The binder covers a largely hydrophobic surface on an OmpA family protein from Paraburkholderia, made up of one face of a helix, the loop after it and neighbouring strands. The binder is a nanobody, numbered here sequentially rather than by an antibody scheme. All structures and binding outcomes are computed, not measured.

Target sequence: MKGIRQLHINGYTDRLGSDAYNQQLSLQRAQTVREYLRNHGVTLPITAQGYGKANPLAECPRKKRDELVQCLAPNRRVEIDFVRDQG

Starting nanobody: QVQLQESGGGLVQPGGSLRLSCAASGSVSSIIAMGWYRQPPGKQREWVATILINGSTYYADSVKGRFAISRDNAKNTVYLQMNDLKPEDTAVYYCNAFTAGGTSWGQGTQVTVSS

Predicted structure:
């Protein structure tokens, strides 16, 4: 990777469920992505962190339960930050 | 869900070239990485190449310098340019897409390198 010195894998959930459950689930998602990258040629340092329901992409106000779960799907995600060299 | 369709396989002479294509459809915004695996006759499926969402590429040692993976984001399509092909490259080539929710696989395309 040109100019990249490490990766940060950030996991997230929707707001449904307990904070403890969401923290664990978001961490597990990030760890799964980290293991995939390590098995596919990435030798850079990789951190994996879970942030639970933080930083939602969709808020979905006034949705019924079944519609709400579908509407919140974009929040159930992993983001990869590519940390560049400073010079 | 992500659906994958490979194409471009065929019969080629040693030293020749082929370009494989893999078109992705469905939940393509969830894809973290796409790549290629291959299964040689009588052997287990082995990793070939991966391209990450930022465009970074990685290769198995056996194909470095001969194969190049690339992506056309507008078409949600990943390519594998295979140059200087050898009989050992004979295999069914599978495209895959990796998401946090799991891995999707194509149906495979046969590549045969033979005189």
């Amino acid at each position: 990777m040109k100019g990249i010195r490490q990766l940060h894998i950030n996991g997230y959930t929707d707001r449904l469920g307990s904070d403890a459950y969401n923290q664990q689930l978001s961490l597990q998602r990030a760890q799964t992505v980290r293991e995939y990258l390590r098995n596919h040629g990435v030798t850079l340092p990789i951190t994996a962190q879970g942030y639970g329901k933080a930083n939602p992409l969709a808020e979905c106000p006034r949705k019924k339960r079944d519609e709400l779960v579908q509407c919140l799907a974009p929040n159930r995600r992993v983001e990869i930050d590519f940390v560049r060299d400073q010079g | 869900q992500v659906q994958l369709q490979e194409s471009g396989g065929g019969l080629v002479q040693p030293g020749g070239s082929l370009r494989l294509s893999c078109a992705a459809s469905g939940s393509v915004s969830s894809i973290i990485a796409m790549g290629w695996y291959r299964q040689p006759p009588g052997k287990q499926r082995e990793w070939v190449a991966t391209i990450l969402i930022n465009g970074s590429t990685y290769y198995a040692d056996s194909v470095k310098g001969r194969f190049a993976i690339s992506r056309d984001n507008a078409k949600n399509t990943v390519y594998l340019q295979m140059n200087d092909l050898k009989p050992e490259d004979t295999a069914v080539y599978y495209c895959n897409a990796f998401t946090a929710g799991g891995t999707s696989w194509g149906q495979g395309t046969q590549v045969t390198v033979s005189s």

The target's helix carries T32, V33, Y36, L37 and N39, the following loop H40, G41 and V42, and the strands V78, I80 and F82. Every change is in the nanobody, and each mutant is built from and compared with the template, the best design so far.

## Lysine at 100

What does A100->K do to binding? It is predicted to impair it greatly.

A100, in CDR3, rests against the target's V78, whereas the lysine mutant cannot be placed reliably on the target. A long, charged side chain probably suits this hydrophobic spot poorly.

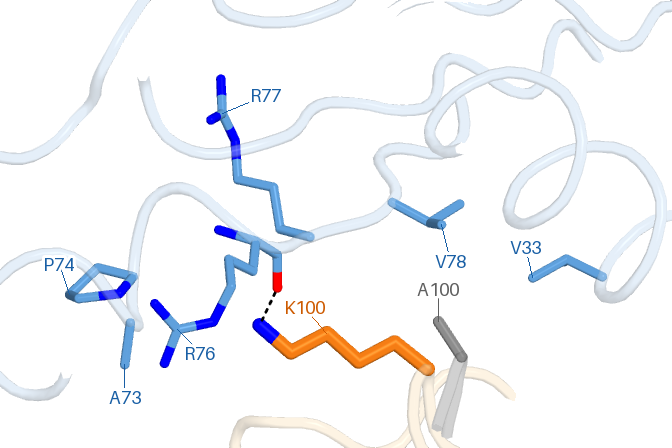
A100->K near target V33, R76, R77 and V78, with the old side chain gray, the new one orange and target residues blue. These views use one predicted model apiece and draw its polar contacts as dashes; the description keeps to bonds found in a majority of the models.

## Three phenylalanines

Do I32->F, S56->F and Y58->F add up to a gain in binding? No, predicted binding falls.

In the template, I32 of CDR1 meets the target's V33. In CDR2, S56 grazes target M1, and Y58 lies against G41 and V42. The mutant's position is uncertain, and although extra bulk may be the trouble, no single change can be blamed.

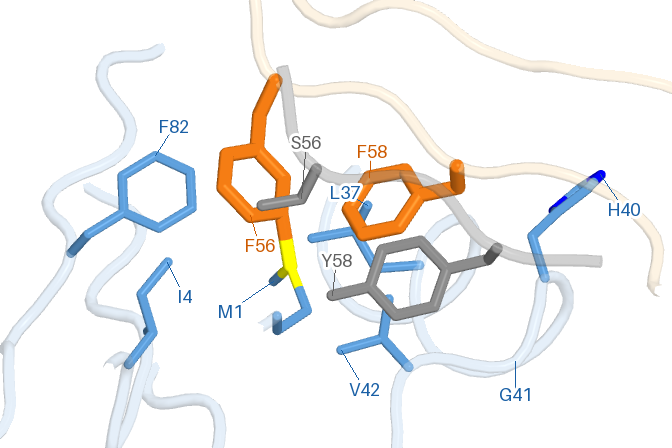
Y58->F and S56->F near target M1, G41 and V42.

## Leucine at 98

Suppose you can only afford mutants that improve binding: does F98->L qualify? It doesn't; predicted binding goes down.

F98, in CDR3, spreads across the target's T32, V33 and Y36. Leucine keeps the hydrophobic character but lacks the ring, and may fit this helix face less well. No dependable binding arrangement emerges to confirm that.

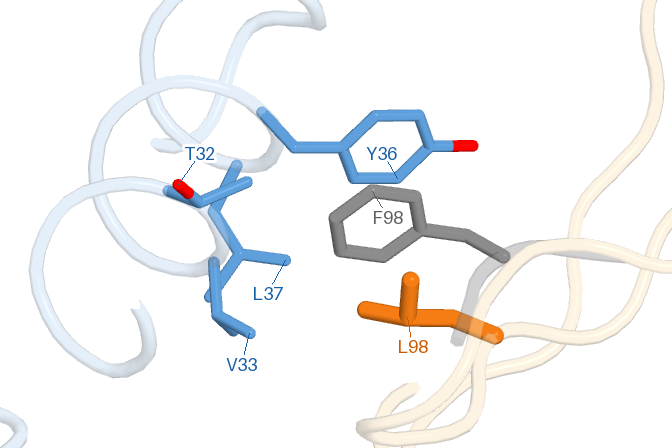
F98->L near target T32, V33 and Y36.

## Leucine at 32

True or false: the I32->L mutant and the template bind about equally? False; the mutant is predicted to bind better.

I32 contacts only the target's V33, while L32 also reaches V78 and I80. Leucine branches farther from the backbone, which apparently lets it bridge the hydrophobic side chains of helix and strand. L32 joins the template.

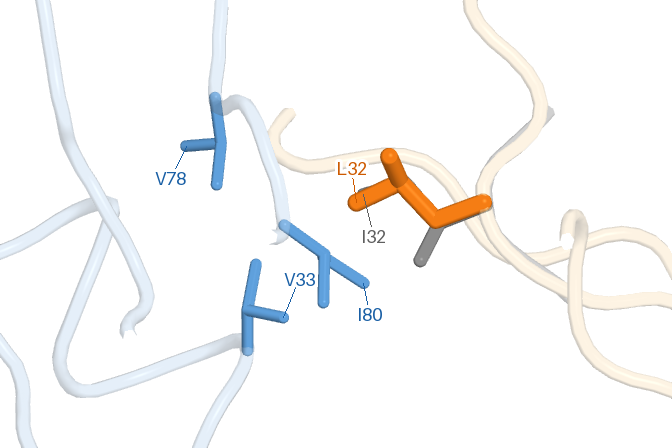
I32->L near target V33, V78 and I80.

## Positions 32, 50 and 53

If L32->F, T50->I and I53->L were made, would binding suffer? Yes, badly, according to the prediction.

L32 sits among the target's V33, V78 and I80, while in CDR2, T50 meets target H40 and I53 meets F82. The mutant's contacts cannot be established. Phenylalanine at 32 has now appeared in two losing mutants, but never alone, so crowding there is only a suspicion.

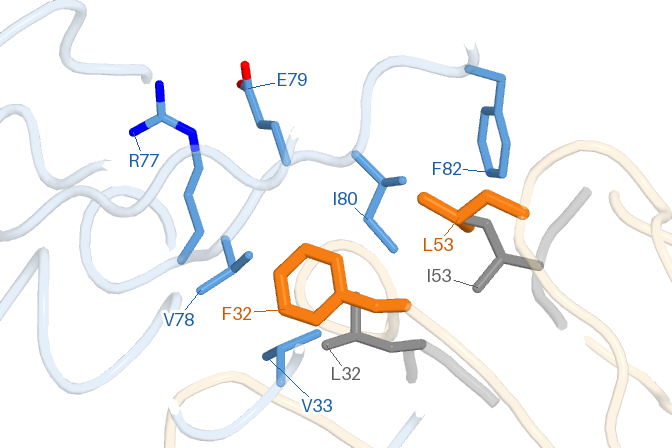
L32->F and I53->L near target V33, V78, I80 and F82.

## Proline at 98

How does F98->P affect binding? It is predicted to improve it.

F98 touches the target's V33 and Y36; proline keeps only Y36. Elsewhere, hydrogen bonds form from the nanobody's G35 backbone to target Y36, and from framework Y37 and W47 to the backbones of target N39 and H40. Y37 gives up its earlier bond to H40, L52 leaves target L37, and A100 leaves V78.

The compact, rigid proline may let the nanobody settle differently on the helix, in a way leucine does not. P98 is carried forward.

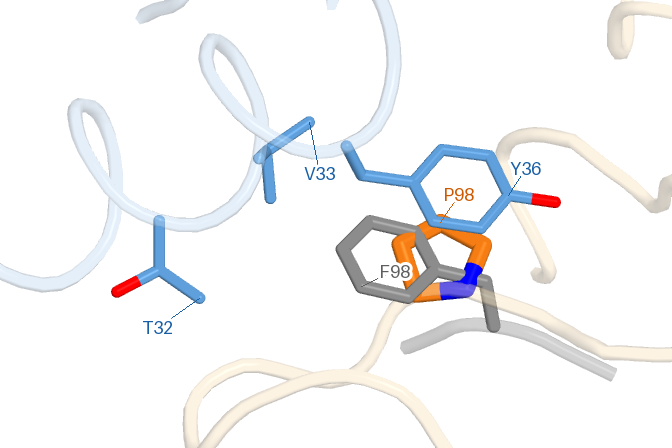
F98->P near target T32, V33 and Y36.

## Three changes in CDR2

Should the T50->I, N54->L and Y58->S mutant count as a gain in binding? No, it is predicted to lose a great deal.

I50 touches the target's Y36 and H40 but cannot make threonine's hydrogen bond to the H40 backbone. L54 meets target F82 just as asparagine does. S58 only brushes M1 and G41, where tyrosine covers G41 and V42. The lost bond and lost cover could both contribute.

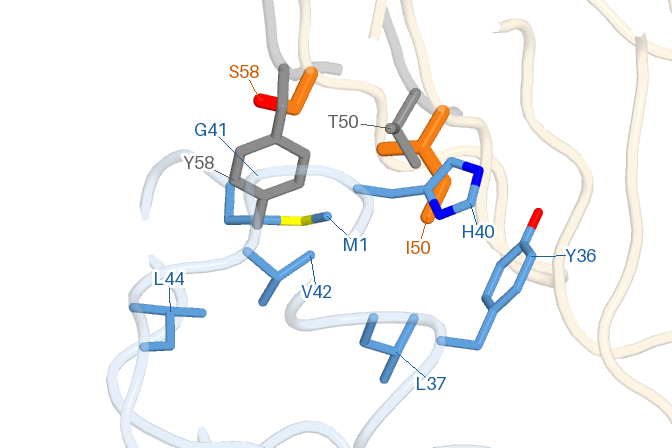
T50->I and Y58->S near target Y36, H40, G41 and V42.

## Histidine at 58

With a budget only for better binders, would you buy Y58->H? You wouldn't; expected binding drops.

Histidine keeps tyrosine's contacts with the target's G41 and V42 and adds a hydrogen bond to the G41 backbone. However, the nanobody's Y37 trades the target's N39 backbone for H40, W47 loses its bond to the H40 backbone, and the N96 backbone loses its bond to Y36. In this template, the new bond seems not to repay those losses.

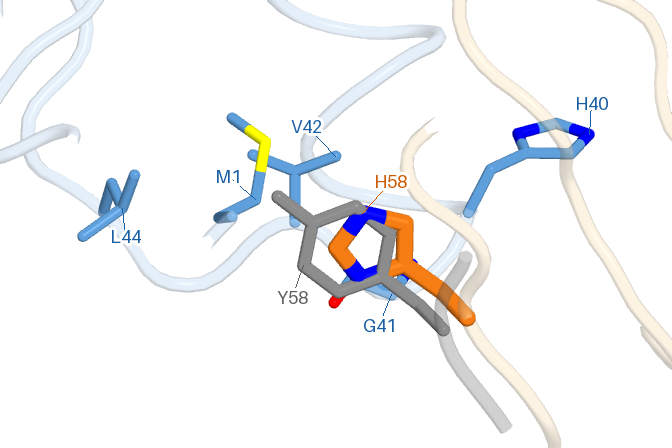
Y58->H near target H40, G41 and V42.

## Positions 54, 96 and 102

Is it true that N54->T, N96->K and G102->L leave binding about the same? No; the mutant is predicted to bind far worse.

N54 lies against the target's F82, and G102 in CDR3 skims T32. N96, also in CDR3, hydrogen-bonds to target Y36 and H40 and nestles against both. The mutant finds no convincing placement. Lysine could disrupt that polar fit, though the other changes may matter too.

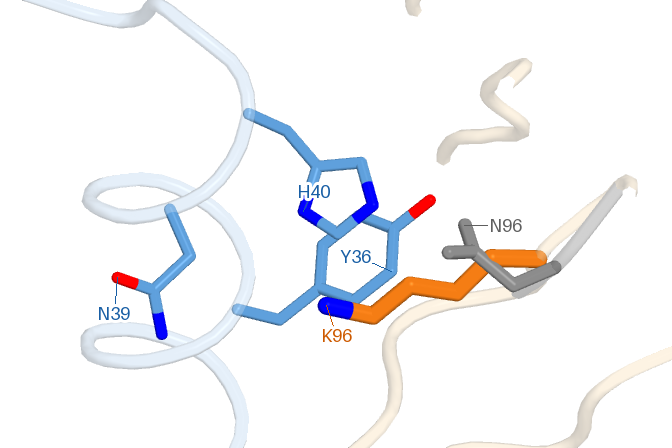
N96->K near target Y36, N39 and H40, with the mutant laid onto the template's pose.

## Leucine at 96

Would binding suffer from N96->L alone? Yes, the predicted loss is large.

Leucine is close to asparagine in size and still touches the target's Y36 and H40, but the hydrogen bonds from position 96 vanish. So do those from the nanobody's G35 to Y36 and from Y37 to N39, and L32 slips off target V33. This position appears to need polar groups as well as the right size.

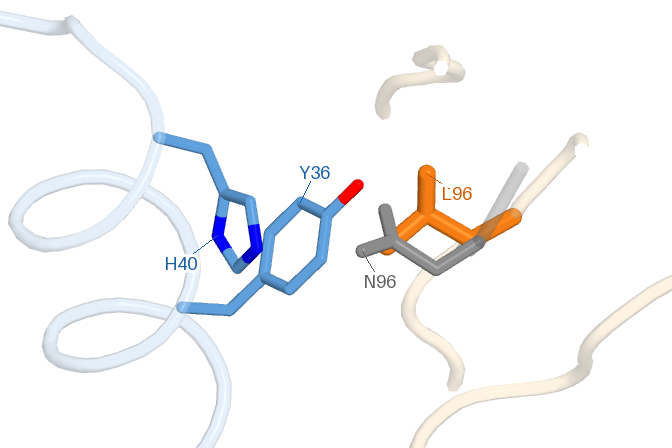
N96->L near target Y36 and H40.

## Tyrosine at 35

What happens to binding with G35->Y? It is predicted to fall sharply.

G35, in CDR1, hydrogen-bonds through its backbone to the target's Y36. With tyrosine there, the complex cannot be modelled with any certainty. Having no side chain probably leaves room for the target's ring to approach.

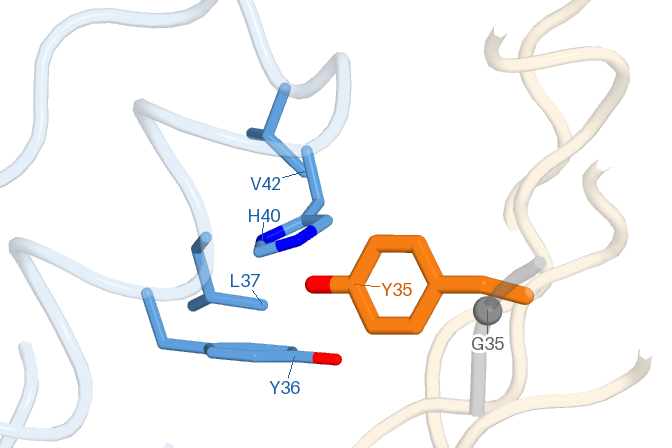
G35->Y near target Y36, L37 and H40.

## Arginine at 33

Is A33->R a gain-of-binding mutant? No, it loses heavily in the prediction.

A33, in CDR1, puts just a methyl group against the target's Y36. The arginine mutant has no clear seat on the target, plausibly because its side chain is too long and too charged for this close contact.

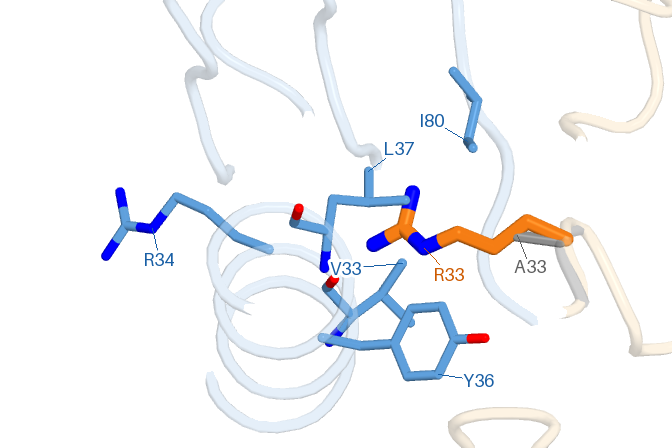
A33->R near target V33, Y36 and L37, with the mutant laid onto the template's pose.

## Positions 52, 97 and 103

If only improvements are worth making, does the set L52->V, A97->G and T103->S qualify? It doesn't; computed binding goes far down.

L52, in CDR2, meets the target's F82 in this template. In CDR3, A97 lightly touches target Y36 and T103 rests against it. Each change removes a carbon, which together may loosen the fit, but the mutant's placement is too doubtful to tell.

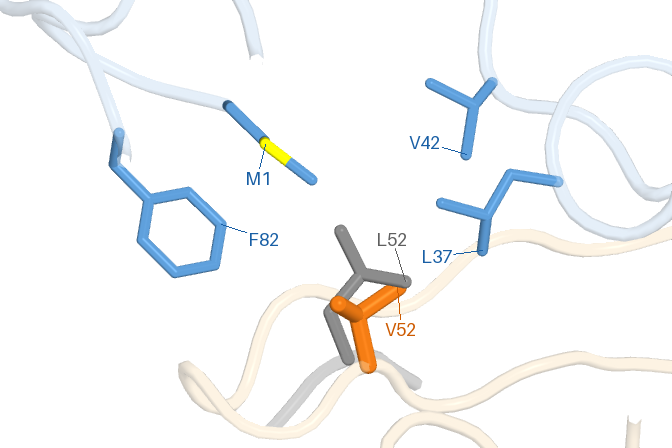
L52->V near target L37, V42 and F82.

## Positions 35, 56 and 97

True or false: with G35->V, S56->L and A97->W, binding stays about level? False; it is predicted to be much worse.

V35 touches the target's Y36 and H40 but loses glycine's backbone bond to Y36. L56 keeps serine's contact with target M1 and adds I4, while W97 makes no consistent contact. The nanobody's Y37 and W47 also lose their bonds to the target backbone. This fits a need for space at 35, without isolating it.

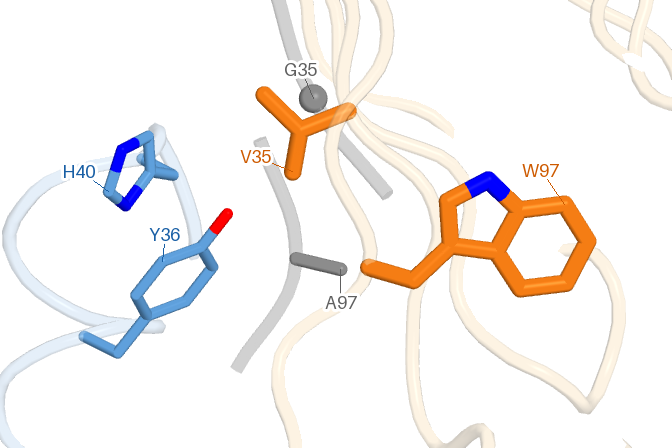
G35->V and A97->W near target Y36 and H40.

## Histidine at 52

Would L52->H hurt binding? Yes, severely, in the model.

L52 lies against the target's F82, and the histidine mutant yields no trustworthy complex. A rigid, polar ring is probably a poor substitute for leucine on this hydrophobic patch.

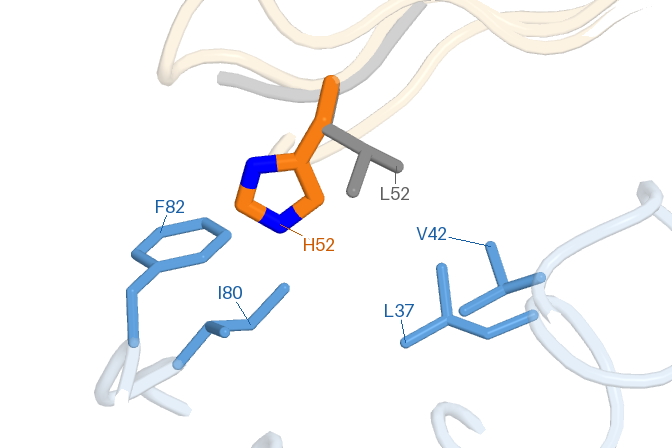
L52->H near target L37, V42 and F82, with the mutant laid onto the template's pose.

## Positions 53, 58 and 98

What do I53->V, Y58->H and P98->F together do to binding? They are predicted to improve it.

V53 keeps isoleucine's contact with the target's F82. H58 covers G41 and V42, as tyrosine does, and bonds to the G41 backbone. F98 reaches V33 as well as Y36. The three hydrogen bonds gained with proline disappear, while the nanobody's Y37 regains its bond to target H40, L52 returns to L37, and A100 to V78.

Y58->H alone lowers predicted binding in the proline template, so its value may depend on its neighbours. No one change can take the credit, and all three enter the template.

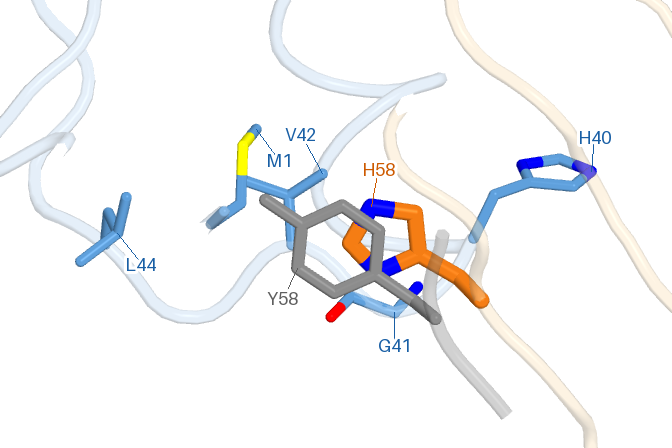
Y58->H near target H40, G41 and V42.

## Phenylalanine at 52

Does L52->F count as a gain in binding? No, predicted binding drops steeply.

L52 contacts the target's L37, and F52 reaches M1, Y36 and V42 as well, so the contacts alone do not explain the loss. As with histidine, a ring may simply be the wrong shape here.

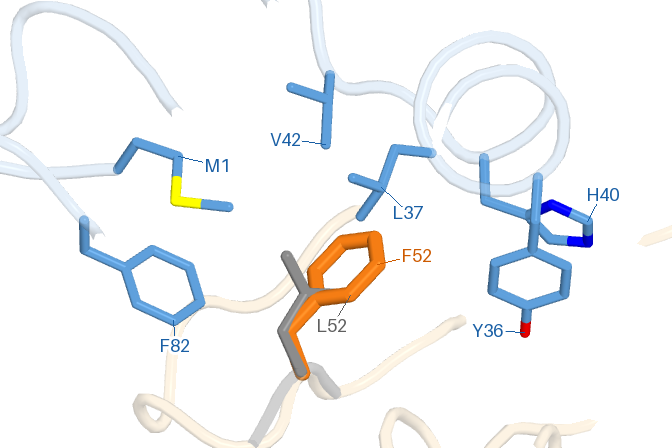
L52->F near target M1, Y36, L37 and V42.

## What the target favors

The best design differs from the start by I32->L, I53->V and Y58->H. It is predicted to bind far better, with a confidently modelled interface.

Final nanobody: QVQLQESGGGLVQPGGSLRLSCAASGSVSSILAMGWYRQPPGKQREWVATILVNGSTHYADSVKGRFAISRDNAKNTVYLQMNDLKPEDTAVYYCNAFTAGGTSWGQGTQVTVSS

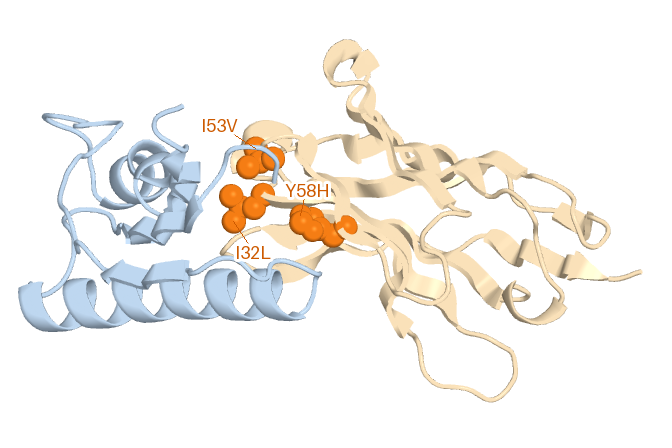
The final complex, with the target pale blue, the nanobody pale orange and side chains that differ from the start as orange spheres.

The predictions favor a close fit around the target's Y36 and H40. That means small residues at nanobody positions 33 and 35 and, at least in the proline template, a polar asparagine at 96. Framework Y37 and W47, along with T50, hold target H40.

On the hydrophobic surface, they favor leucine at 32 against target V33 and I80, leucine at 52 against L37, and alanine at 100 against V78. V53 and N54 cover target F82. Position 98 does better with phenylalanine or proline than with leucine. Position 58 seems to want a ring over target G41 and V42, with histidine favored only alongside V53 and F98.

The predictions argue against long, charged side chains at 33 and 100, bulk at 35, rings at 52 and leucine at 96. On this surface, touching more of the target does not by itself raise predicted binding.